# Swapping residues in a minibinder for an XRE family regulator

The target, an XRE family transcriptional regulator from the Terrabacteria group: MELAFRESLKKMRGTKSKEKFSQELEMSRSNYSLIESGKSDPTLKTLERIAELTNSTLVIDLIPNELEQVELQIEEEKQ

The starting binder, 66 residues long: EYYIVVKYNIKPKTEDEIKEWLYENLSDVKSIEASPDELNGIPYIKFEVRKKSGRPLPILIRILPQ

Predicted structure:
């Protein structure tokens, strides 16, 4: 499934620059750019802040994966 | 007015485990109440996250079918 989250970000940003919109979201331009382009996945706290600042409803589809949390922790430690 | 829709790959969780996950990952949580809800005819569980200050944060969560 496509990431409707990033399309929602682009719609909310509209014609604004990434600099202006990232300031409205209280995050750095570089962090915002990585999230919007799909190169970084936001944490739940970051999603929370975005939803609060944009008066949006956060919708989470959970995909059951017995190894997913362990795999993420292993990948981060192996850097 | 806008919906921010994301997908997470996580270990299977019960409703109570989802509440714990929200408590651990969200800011300033006072309480969380769950109730049935829907979006475009798709069933979701609505988690109303009440904050110590500020507005409640509505979160719709479902576990995708196996």
């Amino acid at each position: 499934m496509e990431l409707a989250f990033r399309e929602s970000l682009k719609k909310m940003r509209g014609t604004k620059s990434k600099e202006k919109f990232s300031q409205e979201l209280e995050m750095s331009r570089s962090n915002y750019s990585l999230i919007e382009s799909g190169k970084s996945d936001p944490t739940l706290k970051t999603l929370e802040r975005i939803a609060e600042l944009t008066n949006s409803t956060l919708v989470i589809d959970l995909i059951p994966n017995e190894l997913e949390q362990v795999e993420l922790q292993i990948e981060e430690e192996k850097q | 007015e806008y919906y921010i829709v994301v997908k997470y790959n996580i270990k299977p969780k019960t409703e109570d485990e989802i509440k714990e996950w929200l408590y651990e990952n969200l800011s300033d949580v006072k309480s969380i109440e769950a109730s049935p809800d829907e979006l475009n005819g798709i069933p979701y569980i609505k988690f109303e996250v009440r904050k110590k200050s500020g507005r409640p944060l509505p979160i719709l969560i479902r576990i995708l079918p196996q």

The site centres on a target strand running from Thr57 to Pro64. The binder's first and fourth strands pair with it on either side through backbone hydrogen bonds. Nearby target helices offer nonpolar surface at Phe5, Leu44, Leu47 and Ile50, and an acidic patch at Glu48 and Glu52.

Every structure and outcome here reflects a model's prediction, not a laboratory measurement. Each mutant is made from and compared with the template, the best design so far, and its swaps carry forward only if it becomes the new template. Residues are the binder's unless marked as the target's.

## The paired strands

True or false: does p.Glu1Leu + p.Lys7Pro + p.Lys11Glu + p.Tyr44Phe strengthen predicted binding?

False; it becomes far weaker, and the binder cannot be placed reliably. Lys7 normally rests against target Met1, Asp61 and Ile63, while Tyr44 hydrogen-bonds to that aspartate. Proline may distort the first strand, and phenylalanine lacks the bonding hydroxyl, but neither effect is isolated.

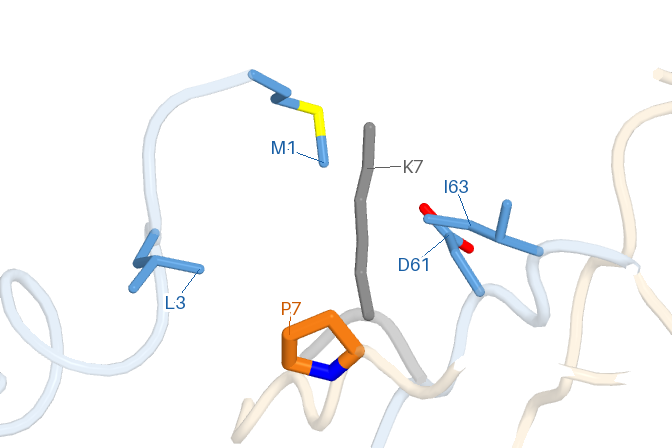
The p.Lys7Pro swap, overlaid on the earlier pose near target Met1, Asp61 and Ile63, with the old side chain gray, the new orange and the target blue. Throughout, dashed lines are the polar contacts of just the one model drawn; the description keeps to bonds found in a majority of the models.

Is the p.Asn25Asp + p.Arg62Lys mutant predicted to bind more strongly?

No, it appears to bind more weakly. Position 25 still touches target Leu44. Lys62 keeps the backbone pairing but loses arginine's packing and salt bridge with target Asp61, suggesting that positive charge alone cannot replace arginine's reach and shape.

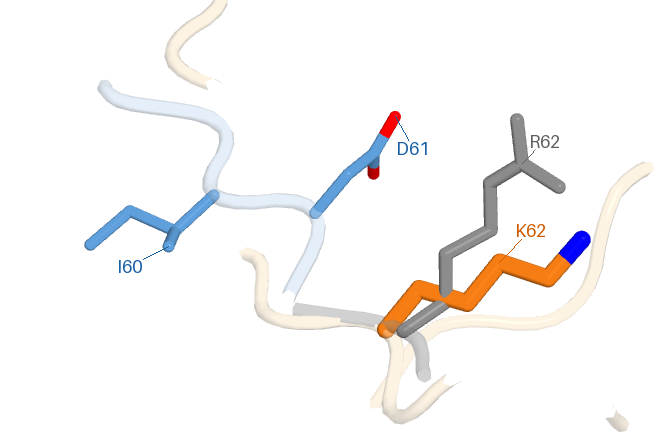
The p.Arg62Lys swap beside target Ile60 and Asp61.

If the template acquires p.Ile4Leu + p.Lys11Pro, which way does predicted binding move?

Upward, most likely, and this mutant becomes the template. Leu4 stays against target Phe5, Ile50, Ala51 and Ser56, though no longer Met12 or Leu58. Lys11 only grazed the target, and Pro11 makes no lasting contact. The contacts do not explain the gain; proline might stiffen its loop.

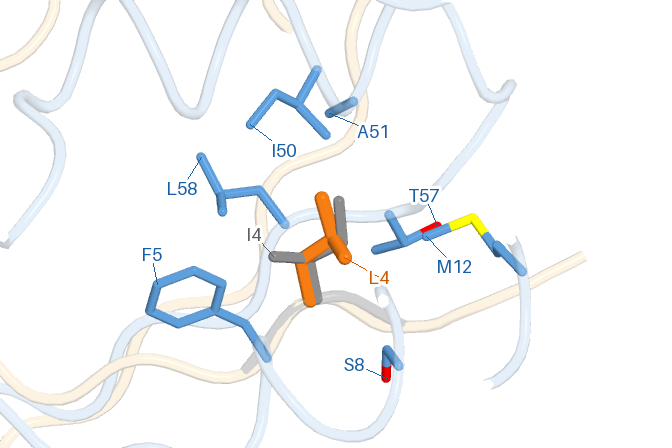
The p.Ile4Leu swap among target Phe5, Met12, Ile50 and Ala51.

Does p.Lys7Asn + p.Asn9Phe improve or worsen predicted binding?

Neither; it looks neutral, and the template stands. Position 7 gives up target Glu2 but keeps target Ile63, against which Phe9 now sits more fully than asparagine did. These small changes may offset each other.

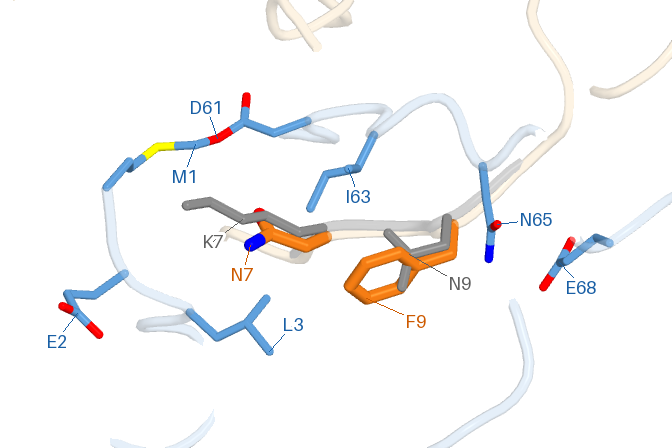
The p.Lys7Asn + p.Asn9Phe swaps near target Glu2, Ile63 and Asn65.

## The first strand and its neighbours

Is p.Glu1Phe + p.Tyr2Phe + p.Pro11Gln + p.Ser27Asp expected to enhance or reduce affinity?

It is expected to reduce it. Positions 1 and 2 keep their contacts, and Gln11 merely brushes target Asn65. Asp27 trades serine's hydrogen bonds to target Glu48 for a salt bridge with target Lys45. Elsewhere, Lys51 loses its bridge to target Glu52, and Pro58 unpairs from target Leu58. Together these losses may outweigh the new bridge.

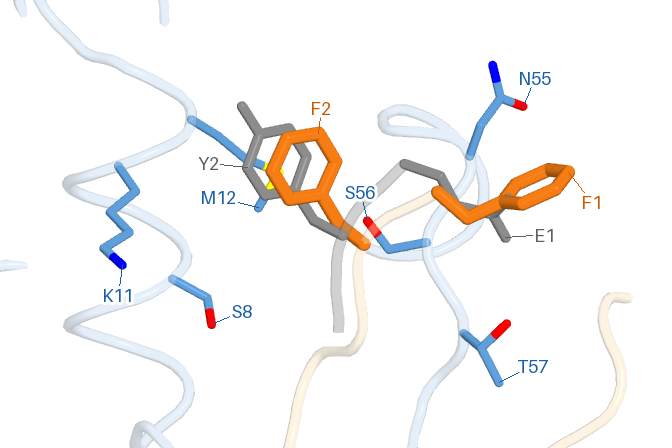
The p.Glu1Phe + p.Tyr2Phe swaps near target Met12, Asn55 and Thr57.

Does p.Tyr2His + p.Lys7Ser + p.Lys51Arg + p.Leu60Asp confer better recognition of the target?

No, modelled recognition worsens. His2 adds contact with target Ser56, Ser7 exchanges target Ile63 for a backbone bond to target Glu2, and Arg51 preserves the salt bridges. Asp60, however, loses target Thr57, and Tyr3, Leu39 and Tyr44 all leave target Val59. A charge beside that nonpolar valine may be the trouble.

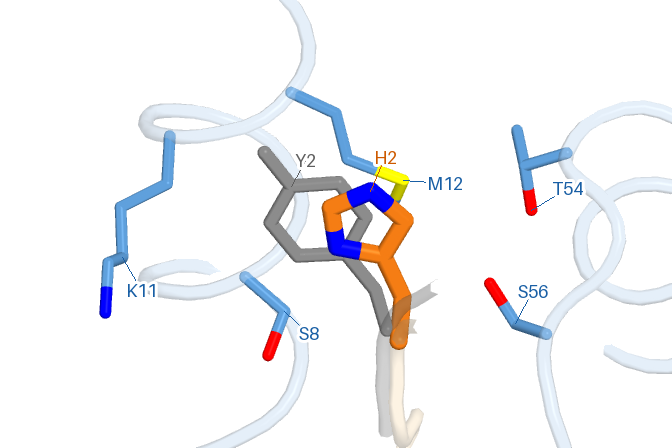
The p.Tyr2His swap near target Met12 and Ser56.

True or false: does p.Tyr2Phe + p.Tyr8Asp strengthen predicted binding?

False; it becomes far weaker, with no dependable arrangement of the complex. Tyr8 lies against target Met1 and Ile60 and pairs with the target strand. Replacing its ring with a short, charged group is the likelier cause, since Phe2 kept its contacts in an earlier mutant.

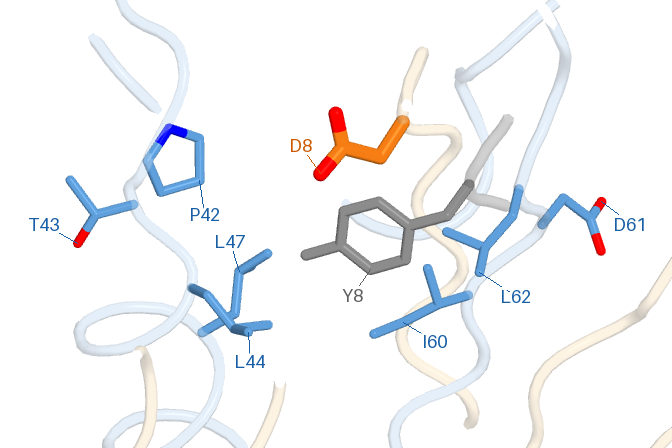
The p.Tyr8Asp swap near target Leu44, Leu47 and Ile60.

Is the p.Tyr2Asn + p.Val5His + p.Lys7Glu + p.Ile10Val mutant predicted to bind more strongly?

Yes, it appears to, and it becomes the template. His5 retains valine's contact with target Val59, reaches target Leu3 and hydrogen-bonds to target Asp61. Asn2 adds target Ser56, Val10 adds a backbone bond to target Asn65, and Tyr8 now bonds to the backbone of target Leu44. These gains plausibly outweigh placing Glu7 near the like charge of target Asp61.

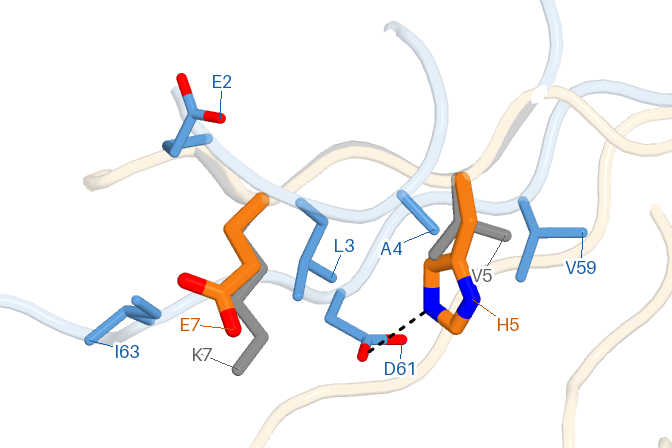
The p.Val5His + p.Lys7Glu swaps near target Leu3, Val59 and Asp61.

## The helical face and the fourth strand

If the template acquires p.Lys51Leu + p.Ile63Ala, which way does predicted binding move?

Downward, most likely. Leu51 touches target Glu52 but cannot form lysine's salt bridges with the acidic patch, although Arg55 gains one. Ala63 loses most of isoleucine's contact with target Leu62 and Pro64. Either loss could matter.

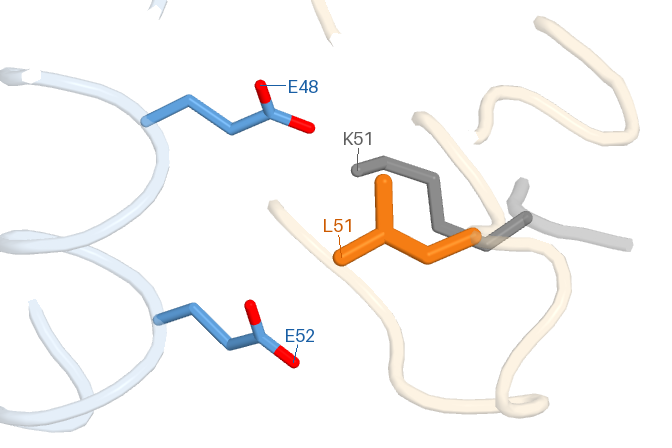
The p.Lys51Leu swap facing target Glu48 and Glu52.

Does p.Leu4Phe + p.Pro12Leu + p.Leu26Tyr + p.Ile59Phe improve or worsen predicted binding?

It worsens it. Phe4 reaches more of the target's helices, and Leu12 meets target Leu62. But Tyr26 moves from target Leu44 and Glu48 to Lys45, Phe59 trades target Ile60 for Glu48, and His5 loses target Asp61. The extra bulk may displace useful contacts.

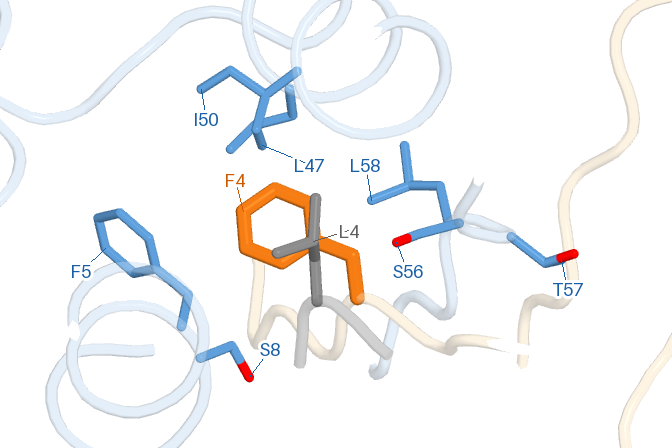
The p.Leu4Phe swap among target Phe5, Leu47, Ile50 and Leu58.

Is p.Tyr3His + p.Ser27Asn + p.Leu60Tyr + p.Arg62Leu expected to enhance or reduce affinity?

It is expected to reduce it sharply. His3 and Tyr60 keep their predecessors' partners. Asn27 gives up the hydrogen bonds to target Glu48, Leu62 cannot form a salt bridge with target Asp61, and Pro58 unpairs from the target strand. These polar losses may add up, though no single swap can be blamed.

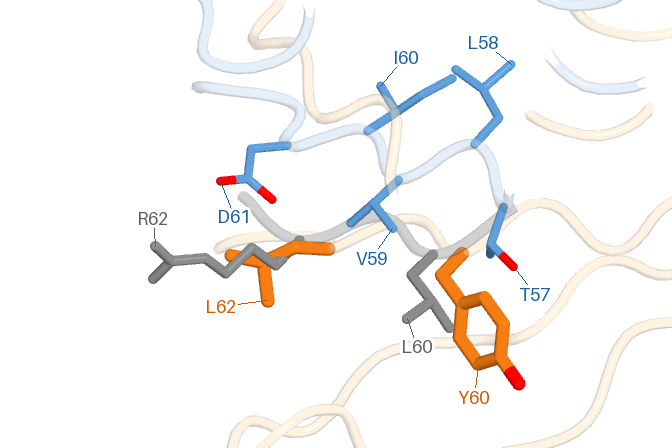
The p.Leu60Tyr + p.Arg62Leu swaps along target Thr57 to Asp61.

## Side chains around the central strand

Does p.His5Ile + p.Ile63Tyr confer better recognition of the target?

No, predicted recognition worsens. Tyr63 still covers target Leu62 and Pro64. Ile5 keeps target Val59 but loses target Leu3 and the hydrogen bond to target Asp61, while Tyr8 loses its bond to target Leu44. This suggests, without proving, that histidine's polar ring is useful.

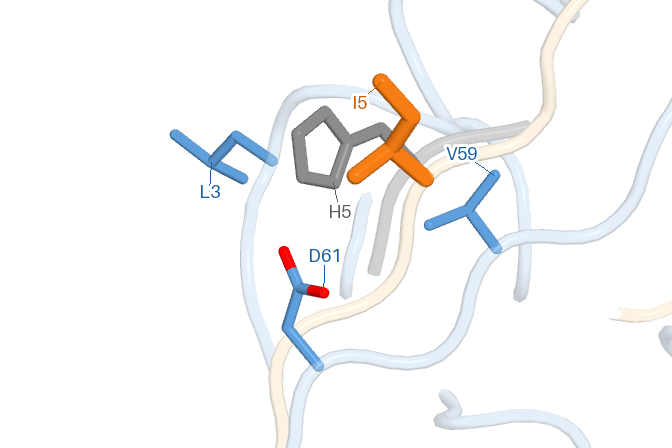
The p.His5Ile swap beside target Leu3, Val59 and Asp61.

True or false: does p.Leu4Ile + p.Glu7Lys + p.Asn9Asp + p.Val10Ile strengthen predicted binding?

False; it weakens. Ile4 touches the same residues as leucine, and Asp9 settles against target Asn65. Lys7 removes the pairing of like charges but loses target Leu3, and Ile10 loses the backbone bond to target Asn65. Relieving that repulsion seems insufficient to offset the other changes.

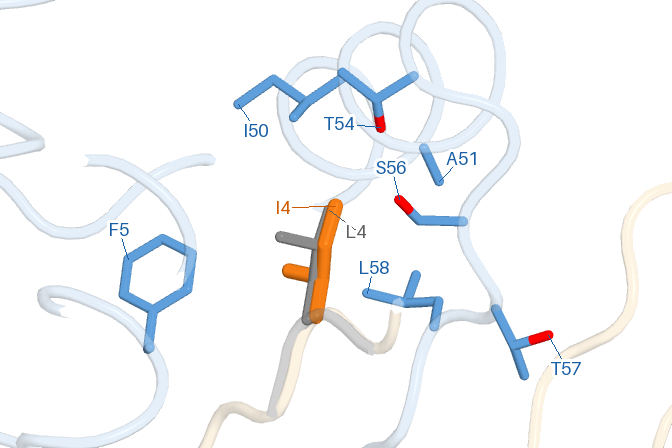
The p.Leu4Ile swap among target Phe5, Ile50, Ala51 and Leu58.

Is the p.Val6Met + p.Leu26Lys mutant predicted to bind more strongly?

No, it appears weaker. Met6 keeps target Phe5 and Leu47 but loses target Ile60. Lys26 leaves target Leu44 and forms a salt bridge with target Glu48, which stops bonding to Ser27. The new bridge may simply displace existing bonds while costing nonpolar contact.

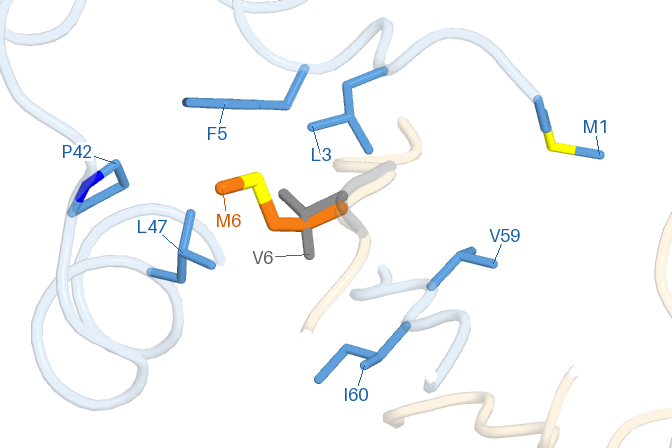
The p.Val6Met swap near target Phe5, Leu47 and Ile60.

If the template acquires p.Tyr3Trp + p.Leu26His, which way does predicted binding move?

Downward, most likely. Trp3 reproduces tyrosine's contacts. His26 hydrogen-bonds to target Glu48 but leaves target Leu44, and Tyr8 and Ser27 each lose a hydrogen bond. Leucine may be better suited to covering this partly nonpolar helix face.

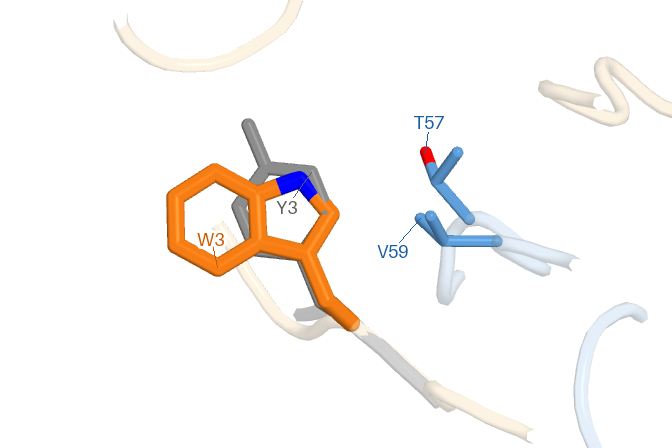
The p.Tyr3Trp swap beside target Thr57 and Val59.

## The rim and the strand edges

Does p.Glu1Ser + p.Asn40Asp improve or worsen predicted binding?

It improves it, and this mutant becomes the template. Glu1 had no lasting contact, Ser1 only grazes target Asn55, and position 40 has no steady partner before or after. Asn2 even loses target Ser56, so the contacts leave this gain unexplained.

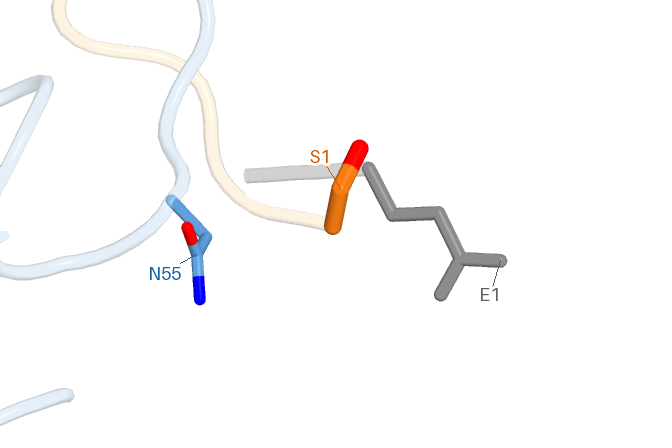
The p.Glu1Ser swap near target Asn55.

Is p.Asn2Asp + p.Tyr3Phe + p.Leu60Ala + p.Arg62Tyr expected to enhance or reduce affinity?

It is expected to do neither, so the template stands. Asp2 loses target Met12, Phe3 loses the bond to target Ser8, and positions 60 and 62 lose their strand pairing. Tyr62 trades the salt bridge for packing against target Leu62 and Pro64. New contacts, including Pro12 with target Gln69, may compensate, but do not clearly explain the tolerance.

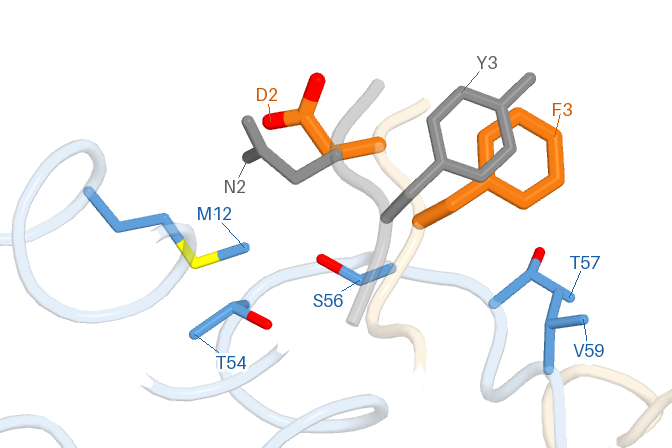
The p.Asn2Asp + p.Tyr3Phe swaps near target Met12, Thr57 and Val59.

## The whole interface

The best design overall: SNYLHVEYNVPPKTEDEIKEWLYENLSDVKSIEASPDELDGIPYIKFEVRKKSGRPLPILIRILPQ

It carries p.Glu1Ser + p.Tyr2Asn + p.Ile4Leu + p.Val5His + p.Lys7Glu + p.Ile10Val + p.Lys11Pro + p.Asn40Asp and is predicted to bind far better than the start, with a confidently modelled interface.

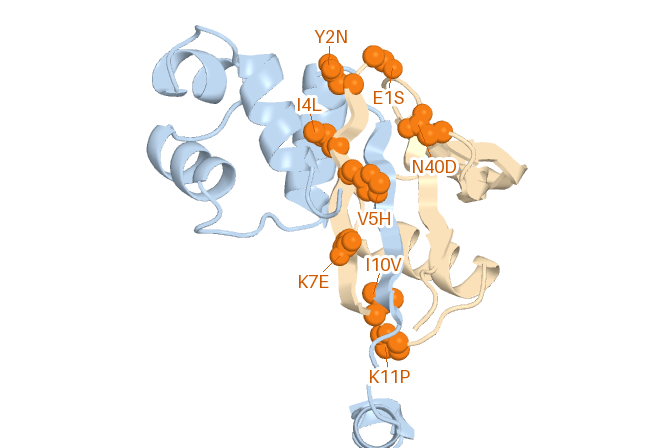
The final complex, with the target pale blue, the binder pale orange and side chains that differ from the start as orange spheres.

What does this target want from a binder?

The predictions favor strands paired along both edges of the target's strand. They favor moderately sized nonpolar side chains at Leu4, Val6, Val10, Ile59 and Ile63, with the rings of Tyr8 and Trp21 covering target Leu44 and Ile60. Around this core, they favor polar partners for the target's acids: His5, Tyr44 and Arg62 for target Asp61, Ser27 for target Glu48, and Lys51 for both glutamates of the acidic patch. Arg62 can nevertheless be replaced in at least one combination without predicted cost.

They disfavor mutants with proline inside the first strand, aspartate at position 8 or 60, aromatic bulk at positions 4 and 59, or replacements for Leu26 or Ser27. Because every mutant combines swaps, these preferences are inferences from combinations, and a new salt bridge or wider contact does not by itself promise a better prediction.